Substitutions in a minibinder against glutathione S-transferase

The target is a glutathione S-transferase from Hyphomonadaceae: MSQTSETHVYKLLTGADWQAASTVGVTCAEVDEKDGYVHLSTREQVTETARLHFAGAEGVRLLRFAVADLPPLTWEPSRGGQMFPHLYAPLEVSLAEVVWHLMRGADGALRFPEDY

The starting design is a minibinder of 94 residues: EEEEIEEEAESYDRFFKKRGFPDKKAIERFLQPELKSYIEEFRRAFSEAKPEDREAFLKNFLRELRKFYVLFKKFGLLDAFEEIFEEFLEKISQ

The predicted pose of the binder on its target:
Amino acid sequence: MSQTSETHVYKLLTGADWQAASTVGVTCAEVDEKDGYVHLSTREQVTETARLHFAGAEGVRLLRFAVADLPPLTWEPSRGGQMFPHLYAPLEVSLAEVVWHLMRGADGALRFPEDY
Amino acid sequence: EEEEIEEEAESYDRFFKKRGFPDKKAIERFLQPELKSYIEEFRRAFSEAKPEDREAFLKNFLRELRKFYVLFKKFGLLDAFEEIFEEFLEKISQ
């Protein structure tokens, strides 16, 4: 059920979703509402998520959460059969350890800080 | 414009209020790495940019940097901002 080796999980938010989350207190991404759970990524998964789903997004924020601070995660197969962390509870944005404002490089790709 | 800059600062204010409104030192420890990371990524991305794209890229960077300035000012952290910005200026002059 759970992936016990992961200590951190990540959430990408568009700038608009970051502003909404800061106002509401929990993340409000459309895909999460549609699917009924909060989509999260591991460190190894998040860069591909950014490439596939945030290519045109502006003001993108990368939020890092300690797994220990979250309600229990459910690990389920998704993209490519990989196990992804899903949260069947609201994700309180204030639990983020770090919020990074991601920059796009000249090639249009979102750039991740070295220590994410 | 200026409304967007203020809303960015207000987003962080709401975030810190929900965390329990940490002291100035805690806020600095949170915000300083974000600014350092953003500036470092700009330096690397700028070096990779085509010459014809660099002016627009720099202008966009400075617009975003103003958001950080207003944010740091809001929390009384301008000394930290200035130190980081001076370090950045020093590096690009080399």

The site includes a target helix bearing Trp18, Ser22 and Thr23, a strand from Glu97 to His101, and a loop presenting Met103, Arg111 and Pro113. The binder's first helix meets the target helix and the region around Ser94, its second follows the strand and loop, and its third reaches Met103. All structures and outcomes here are computed predictions, and none comes from a binding measurement.

1. Problem: Glu41, in the binder's second helix, forms a salt bridge with target Arg111 and rests against Phe112 and Pro113. What does E41Q do?

Solution: Predicted affinity decreases sharply, so the starting design remains the current lead. Gln41 only grazes target Met103, Arg111 and Pro113, and binder Ser11, Arg14 and Phe61 each lose an interaction. Glutamine is about the size of glutamate, which points to the missing charge as the cause.

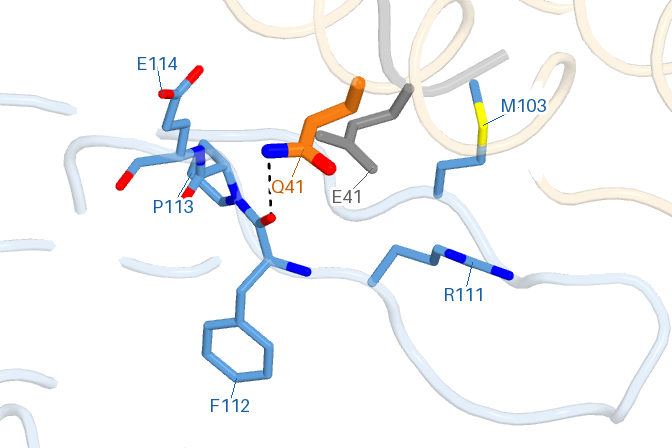
E41Q near target Arg111, Phe112 and Pro113, with the old side chain in gray, the new one in orange and target residues in blue. Only one of the repeated predictions is pictured each time, with dashes for its possible hydrogen bonds; a bond that most other predictions lack is treated as absent in the text.

2. Problem: Binder Glu34, also in the second helix, lies against Val99 on the target strand. How does the aromatic substitution E34F fare?

Solution: The mutant ranks far lower, and the prediction cannot place it reliably. A ring might seem a natural partner for valine, but it may be too bulky or too nonpolar here.

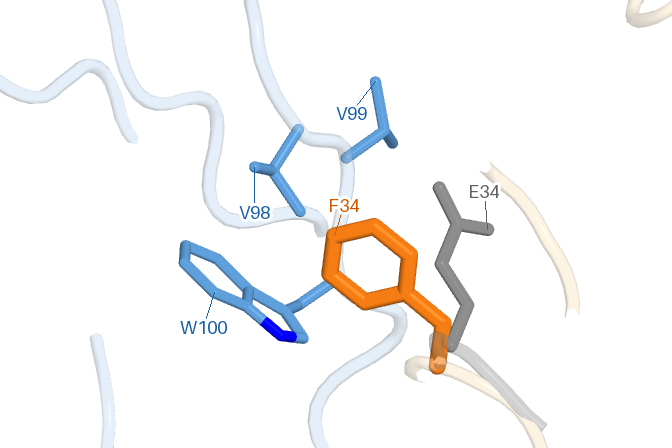
E34F overlaid on the earlier design's pose, beside target Val98, Val99 and Trp100.

3. Problem: Glu7, in the binder's first helix, contacts target Gln19. What follows when E7K reverses its charge?

Solution: The substitution is predicted to be deleterious. Lys7 hardly reaches Gln19, binder Arg14 loses its hydrogen bond to target Ser22, and binder Glu34 leaves target Val99. A new positive charge two turns from Arg14 may unsettle how this helix sits.

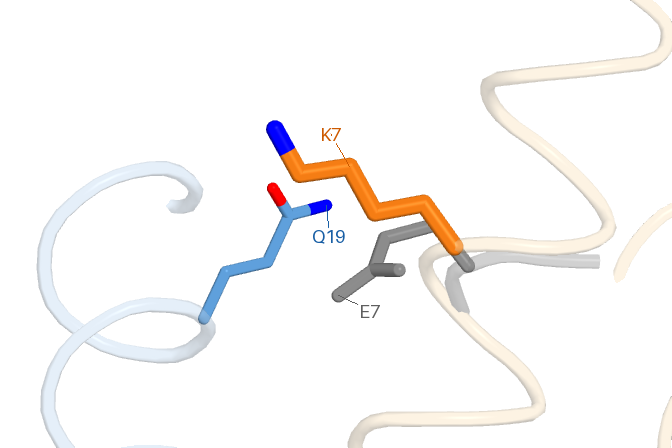
E7K beside target Gln19.

4. Problem: Ala45, in the binder's second helix, sits against target Arg111. What is the effect of adding a hydroxyl through A45S?

Solution: This mutant comes out behind in the prediction. Ser45 merely brushes target Met103 and Arg111, while binder Arg19 and Glu34 lose their packing against target Ser94 and Val99, respectively. A nonpolar methyl probably fits alongside the arginine better than a hydroxyl that needs a partner.

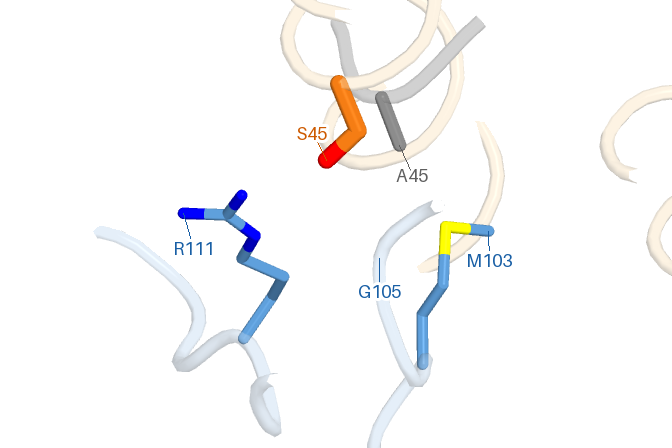
A45S with target Met103, Gly105 and Arg111.

5. Problem: E41D keeps the charge of binder Glu41 but shortens the side chain that reaches target Arg111, Phe112 and Pro113. How does it compare?

Solution: It is a much poorer predicted binder. Asp41 makes no salt bridge and only skims target Met103, Phe112 and Pro113. Together with E41Q, this suggests that the position needs both charge and reach.

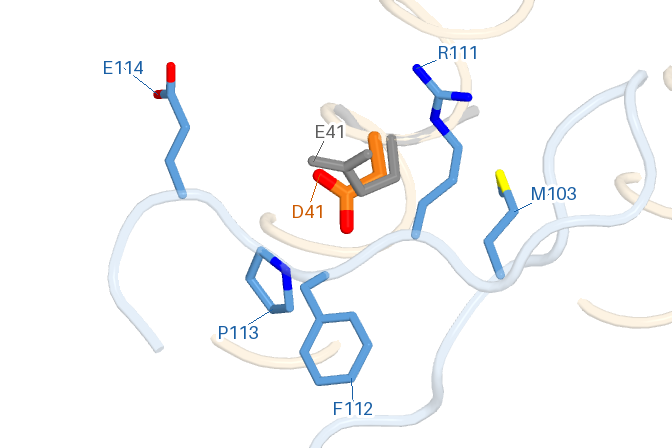
E41D with target Met103, Arg111, Phe112 and Pro113.

6. Problem: Arg14, in the binder's first helix, lies along target Ser22 and Thr23 and hydrogen bonds to both. What happens with R14L?

Solution: Predicted affinity decreases. Leu14 retains only the packing against Thr23, and binder Ser11 loses contact with target Trp18. A leucine side chain cannot hydrogen bond, which likely makes it a weak match for these hydroxyl groups.

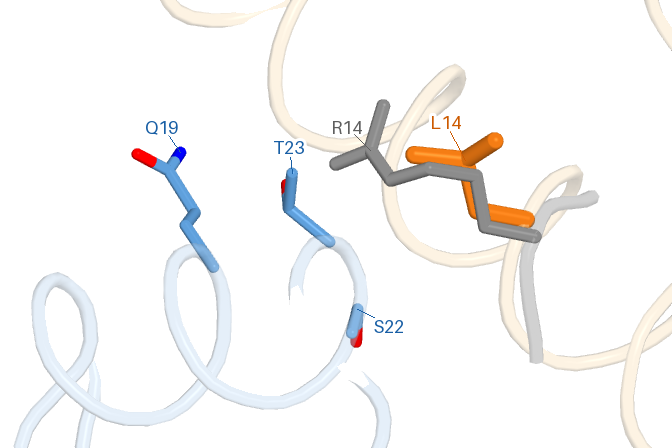
R14L facing target Gln19, Ser22 and Thr23.

7. Problem: Glu48, in the binder's second helix, also makes a salt bridge with target Arg111. Where does the hydrophobic substitution E48L rank?

Solution: It ranks lower than the current lead. Leu48 has only marginal contact with Arg111, and hydrogen bonds from binder Arg14 to target Ser22 and from binder Arg19 to target Ser94 disappear. The arginine seems to favor an acidic partner here even with binder Glu41 present.

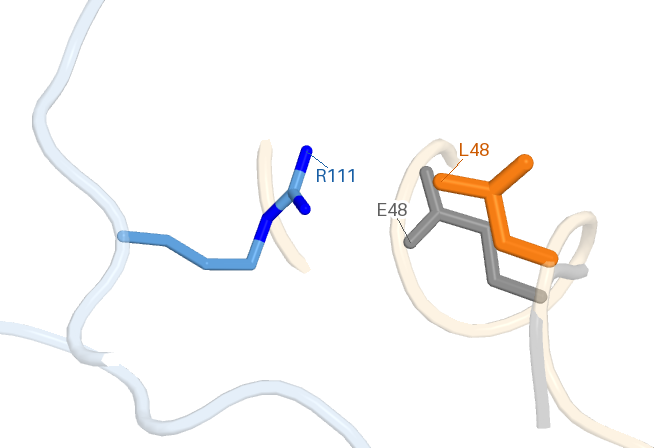
E48L beside target Arg111.

8. Problem: Tyrosine offers a ring with a polar tip. What does E34Y do where binder Glu34 meets target Val99?

Solution: It is predicted to be strongly deleterious, and no dependable bound arrangement emerges. With phenylalanine faring similarly, ring bulk or loss of the carboxylate is a likelier cause than a simple lack of polarity.

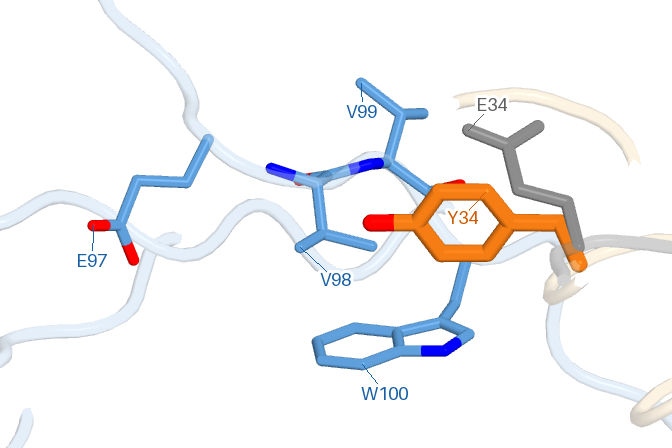
E34Y superimposed on the earlier design's pose, along target Glu97 to Trp100.

9. Problem: Glu64, in the binder's third helix, makes only glancing contact with target His101. What comes of E64H?

Solution: The mutant comes out far behind in the prediction, and its position on the target is uncertain. So faint an original contact does not explain so large an effect.

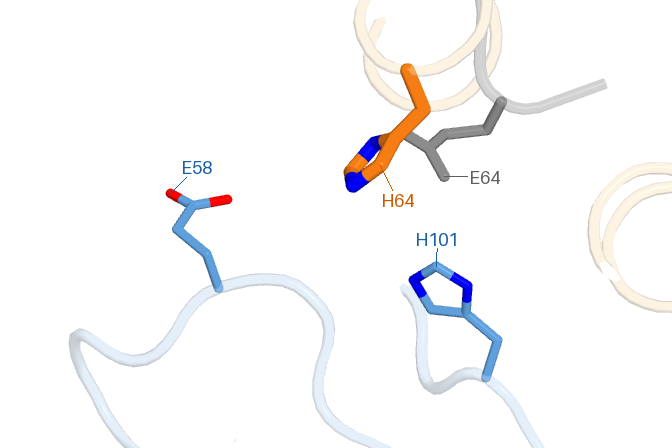
E64H with target Glu58 and His101.

10. Problem: Ser37, in the binder's second helix, lightly touches target Trp100 and Pro113. How does the larger side chain of S37I fare?

Solution: Predicted affinity decreases greatly. Ile37 does settle against Pro113, but binder Arg19 loses its hydrogen bond and packing with target Ser94, and binder Glu34 loses target Val99. The branched side chain may gain its local contact by displacing the binder elsewhere.

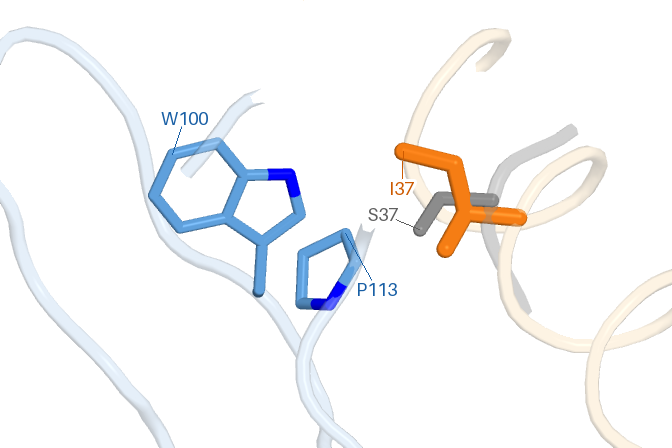
S37I near target Trp100 and Pro113.

11. Problem: Lys18, in the binder's first helix, rests against Gly25 in a target loop. What does K18H do?

Solution: Predicted affinity increases, and the mutant becomes the current lead. His18 keeps the Gly25 contact and adds a hydrogen bond to the backbone of target Ser22, while binder Arg14 gains one to target Gln19. The compact ring probably positions a bonding nitrogen near the end of the target helix better than flexible lysine does.

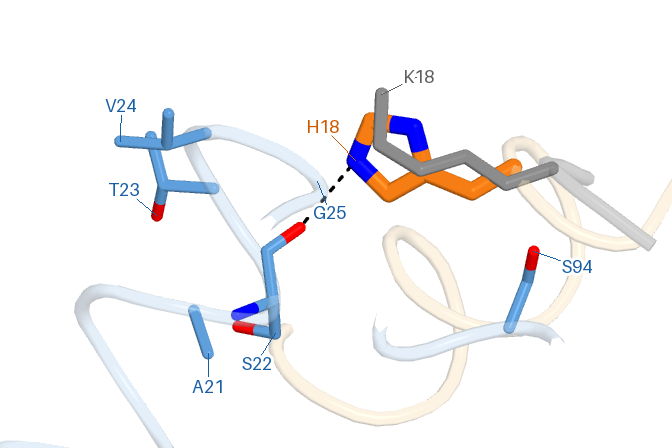
K18H with target Ala21 to Gly25 and Ser94.

12. Problem: In the current lead, which carries His18, binder Glu41 pairs with target Arg111 and contacts Pro113. How does E41Q behave in this background?

Solution: The mutant is a poorer predicted binder. Gln41 makes only faint contacts with target His101, Leu102, Met103, Arg111 and Pro113. The salt bridge is lost in both backgrounds, which strengthens the case for the charge.

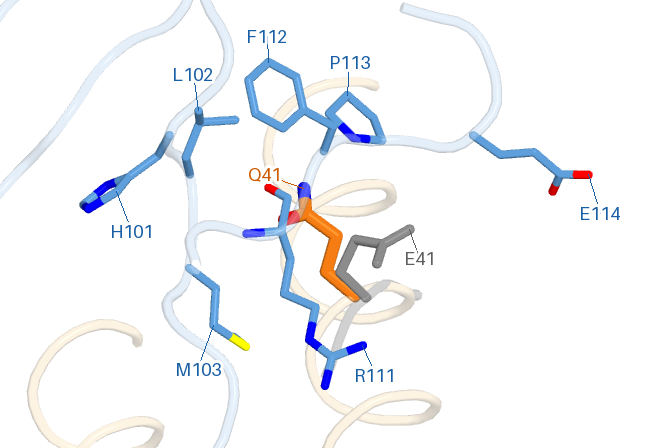
E41Q with target His101 to Met103, Arg111 and Pro113.

13. Problem: Ser11, in the binder's first helix, lies against target Trp18 and now hydrogen bonds to it. What happens when S11A removes the hydroxyl?

Solution: The substitution is predicted to be neutral and is not kept. Ala11 still contacts Trp18 without the hydrogen bond, suggesting that a close fit matters more here than the polar interaction.

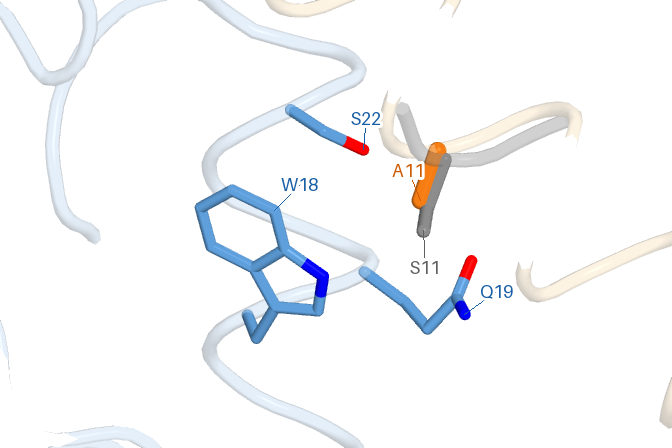
S11A beside target Trp18, Gln19 and Ser22.

14. Problem: Phe42, in the binder's second helix, is among the aromatic residues around target Met103. What does enlarging it through F42W bring?

Solution: The mutant ranks lower. Trp42 still meets Met103, and binder Glu41 gains contact with that methionine, so the contacts offer no clear explanation. The larger ring may crowd its neighbors.

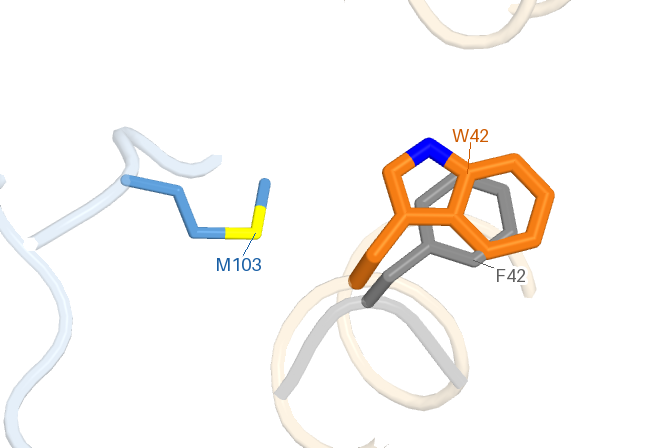
F42W against target Met103.

15. Problem: Arg19, in the binder's first helix, hydrogen bonds to the backbone of target Ser94 and Ala96 and leans on Ser94. How does R19K compare?

Solution: It comes out ahead in the prediction and joins K18H in the current lead. Lys19 makes the same contacts, while binder Phe15 loses its contact with target Ser94. No added interaction accounts for the gain, though lysine's smaller charged tip may fit these backbone carbonyls more easily.

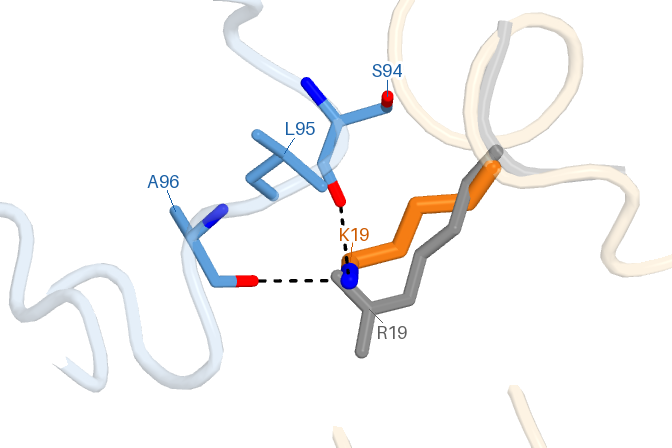
R19K with target Ser94, Leu95 and Ala96.

16. Problem: Lys74, in the binder's third helix, has no persistent contact with the target. What is the effect of K74H?

Solution: The substitution is predicted to be deleterious. His74 likewise has no lasting target contact, yet binder Ser11 loses its hold on target Trp18 and binder Arg14 its hydrogen bond to target Ser22. The effect is presumably indirect, perhaps acting through the binder's own fold.

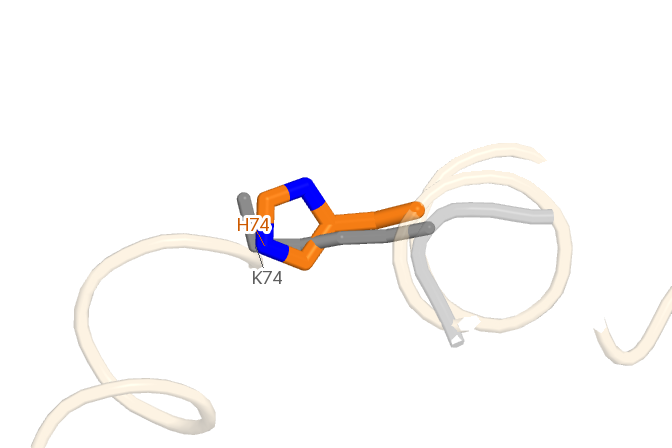
K74H, with no target residue near enough to be drawn.

17. Problem: With His18 and Lys19 in the binder, its Ser11 still touches and hydrogen bonds to target Trp18. What does S11A do now?

Solution: Predicted affinity is essentially unchanged, and serine stays. Ala11 keeps the packing against Trp18, and a backbone hydrogen bond appears between binder Glu7 and target Gln19. Either small side chain again seems adequate.

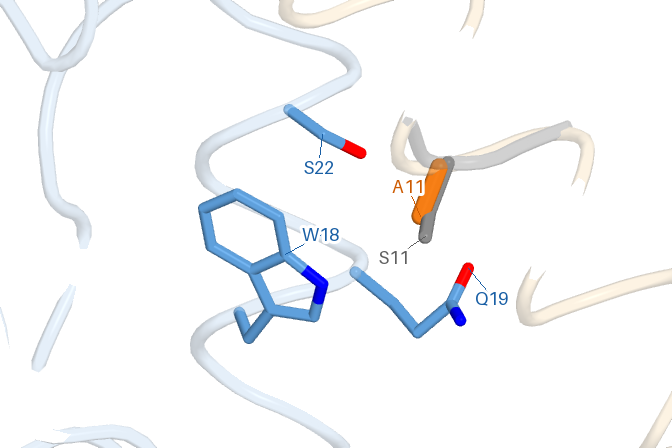
S11A with target Trp18, Gln19 and Ser22.

18. Problem: Asp53, in the binder's third helix, just brushes Ala106 in the target loop. What follows when D53E lengthens it?

Solution: The mutant ranks about level with the current lead and is not carried forward. Glu53 now rests against Ala106, but this small contact probably contributes little.

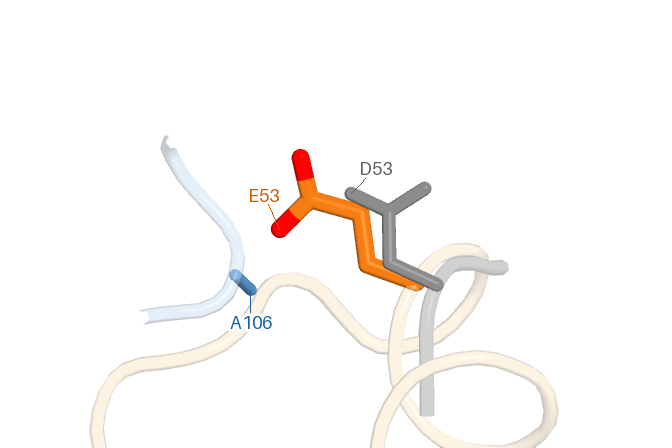
D53E beside target Ala106.

The best design overall carries K18H and R19K. It has a confidently modelled interface and is a far better predicted binder than the starting design.

Its sequence is: EEEEIEEEAESYDRFFKHKGFPDKKAIERFLQPELKSYIEEFRRAFSEAKPEDREAFLKNFLRELRKFYVLFKKFGLLDAFEEIFEEFLEKISQ

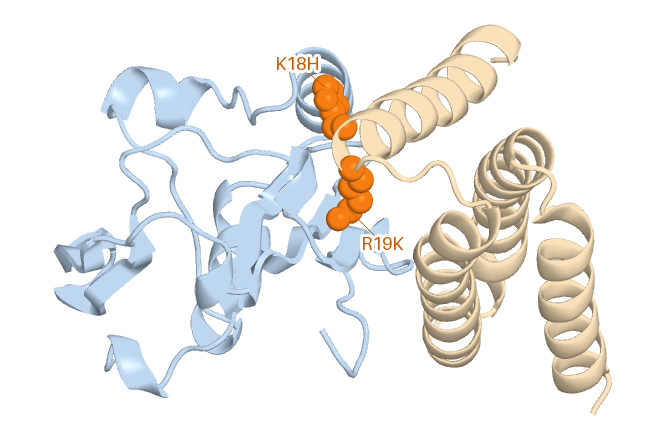
The final complex, with the target in pale blue, the binder in pale orange and the substituted side chains His18 and Lys19 as orange spheres.

On the binder's first helix, the predictions favor well-placed hydrogen bonding groups: Arg14 for target Ser22 and Thr23, His18 for the backbone of target Ser22, and Lys19 for the backbone of target Ser94 and Ala96. Position 11 accepts serine or alanine against target Trp18. On the second helix, they favor Glu41 and Glu48 paired with target Arg111, with the small, nonpolar Ala45 between them.

Aromatic residues supply much of the modelled packing. Binder Tyr12 and Phe15 cover target Trp18, binder Phe30 lies on the target strand, and binder Tyr38, Phe42 and Phe61 surround target Met103. Of these, only position 42 is tested, and phenylalanine ranks above tryptophan there.

The predictions argue against neutralizing or shortening binder Glu41, placing leucine at 14 or 48, and adding rings at 34 or isoleucine at 37. They also favor keeping binder Glu7, Glu64 and Lys74 over the replacements tried, despite their limited or absent contact with the target. Extra bulk or an extra contact does not by itself raise predicted affinity, and both favored substitutions preserve the target contacts their positions already make.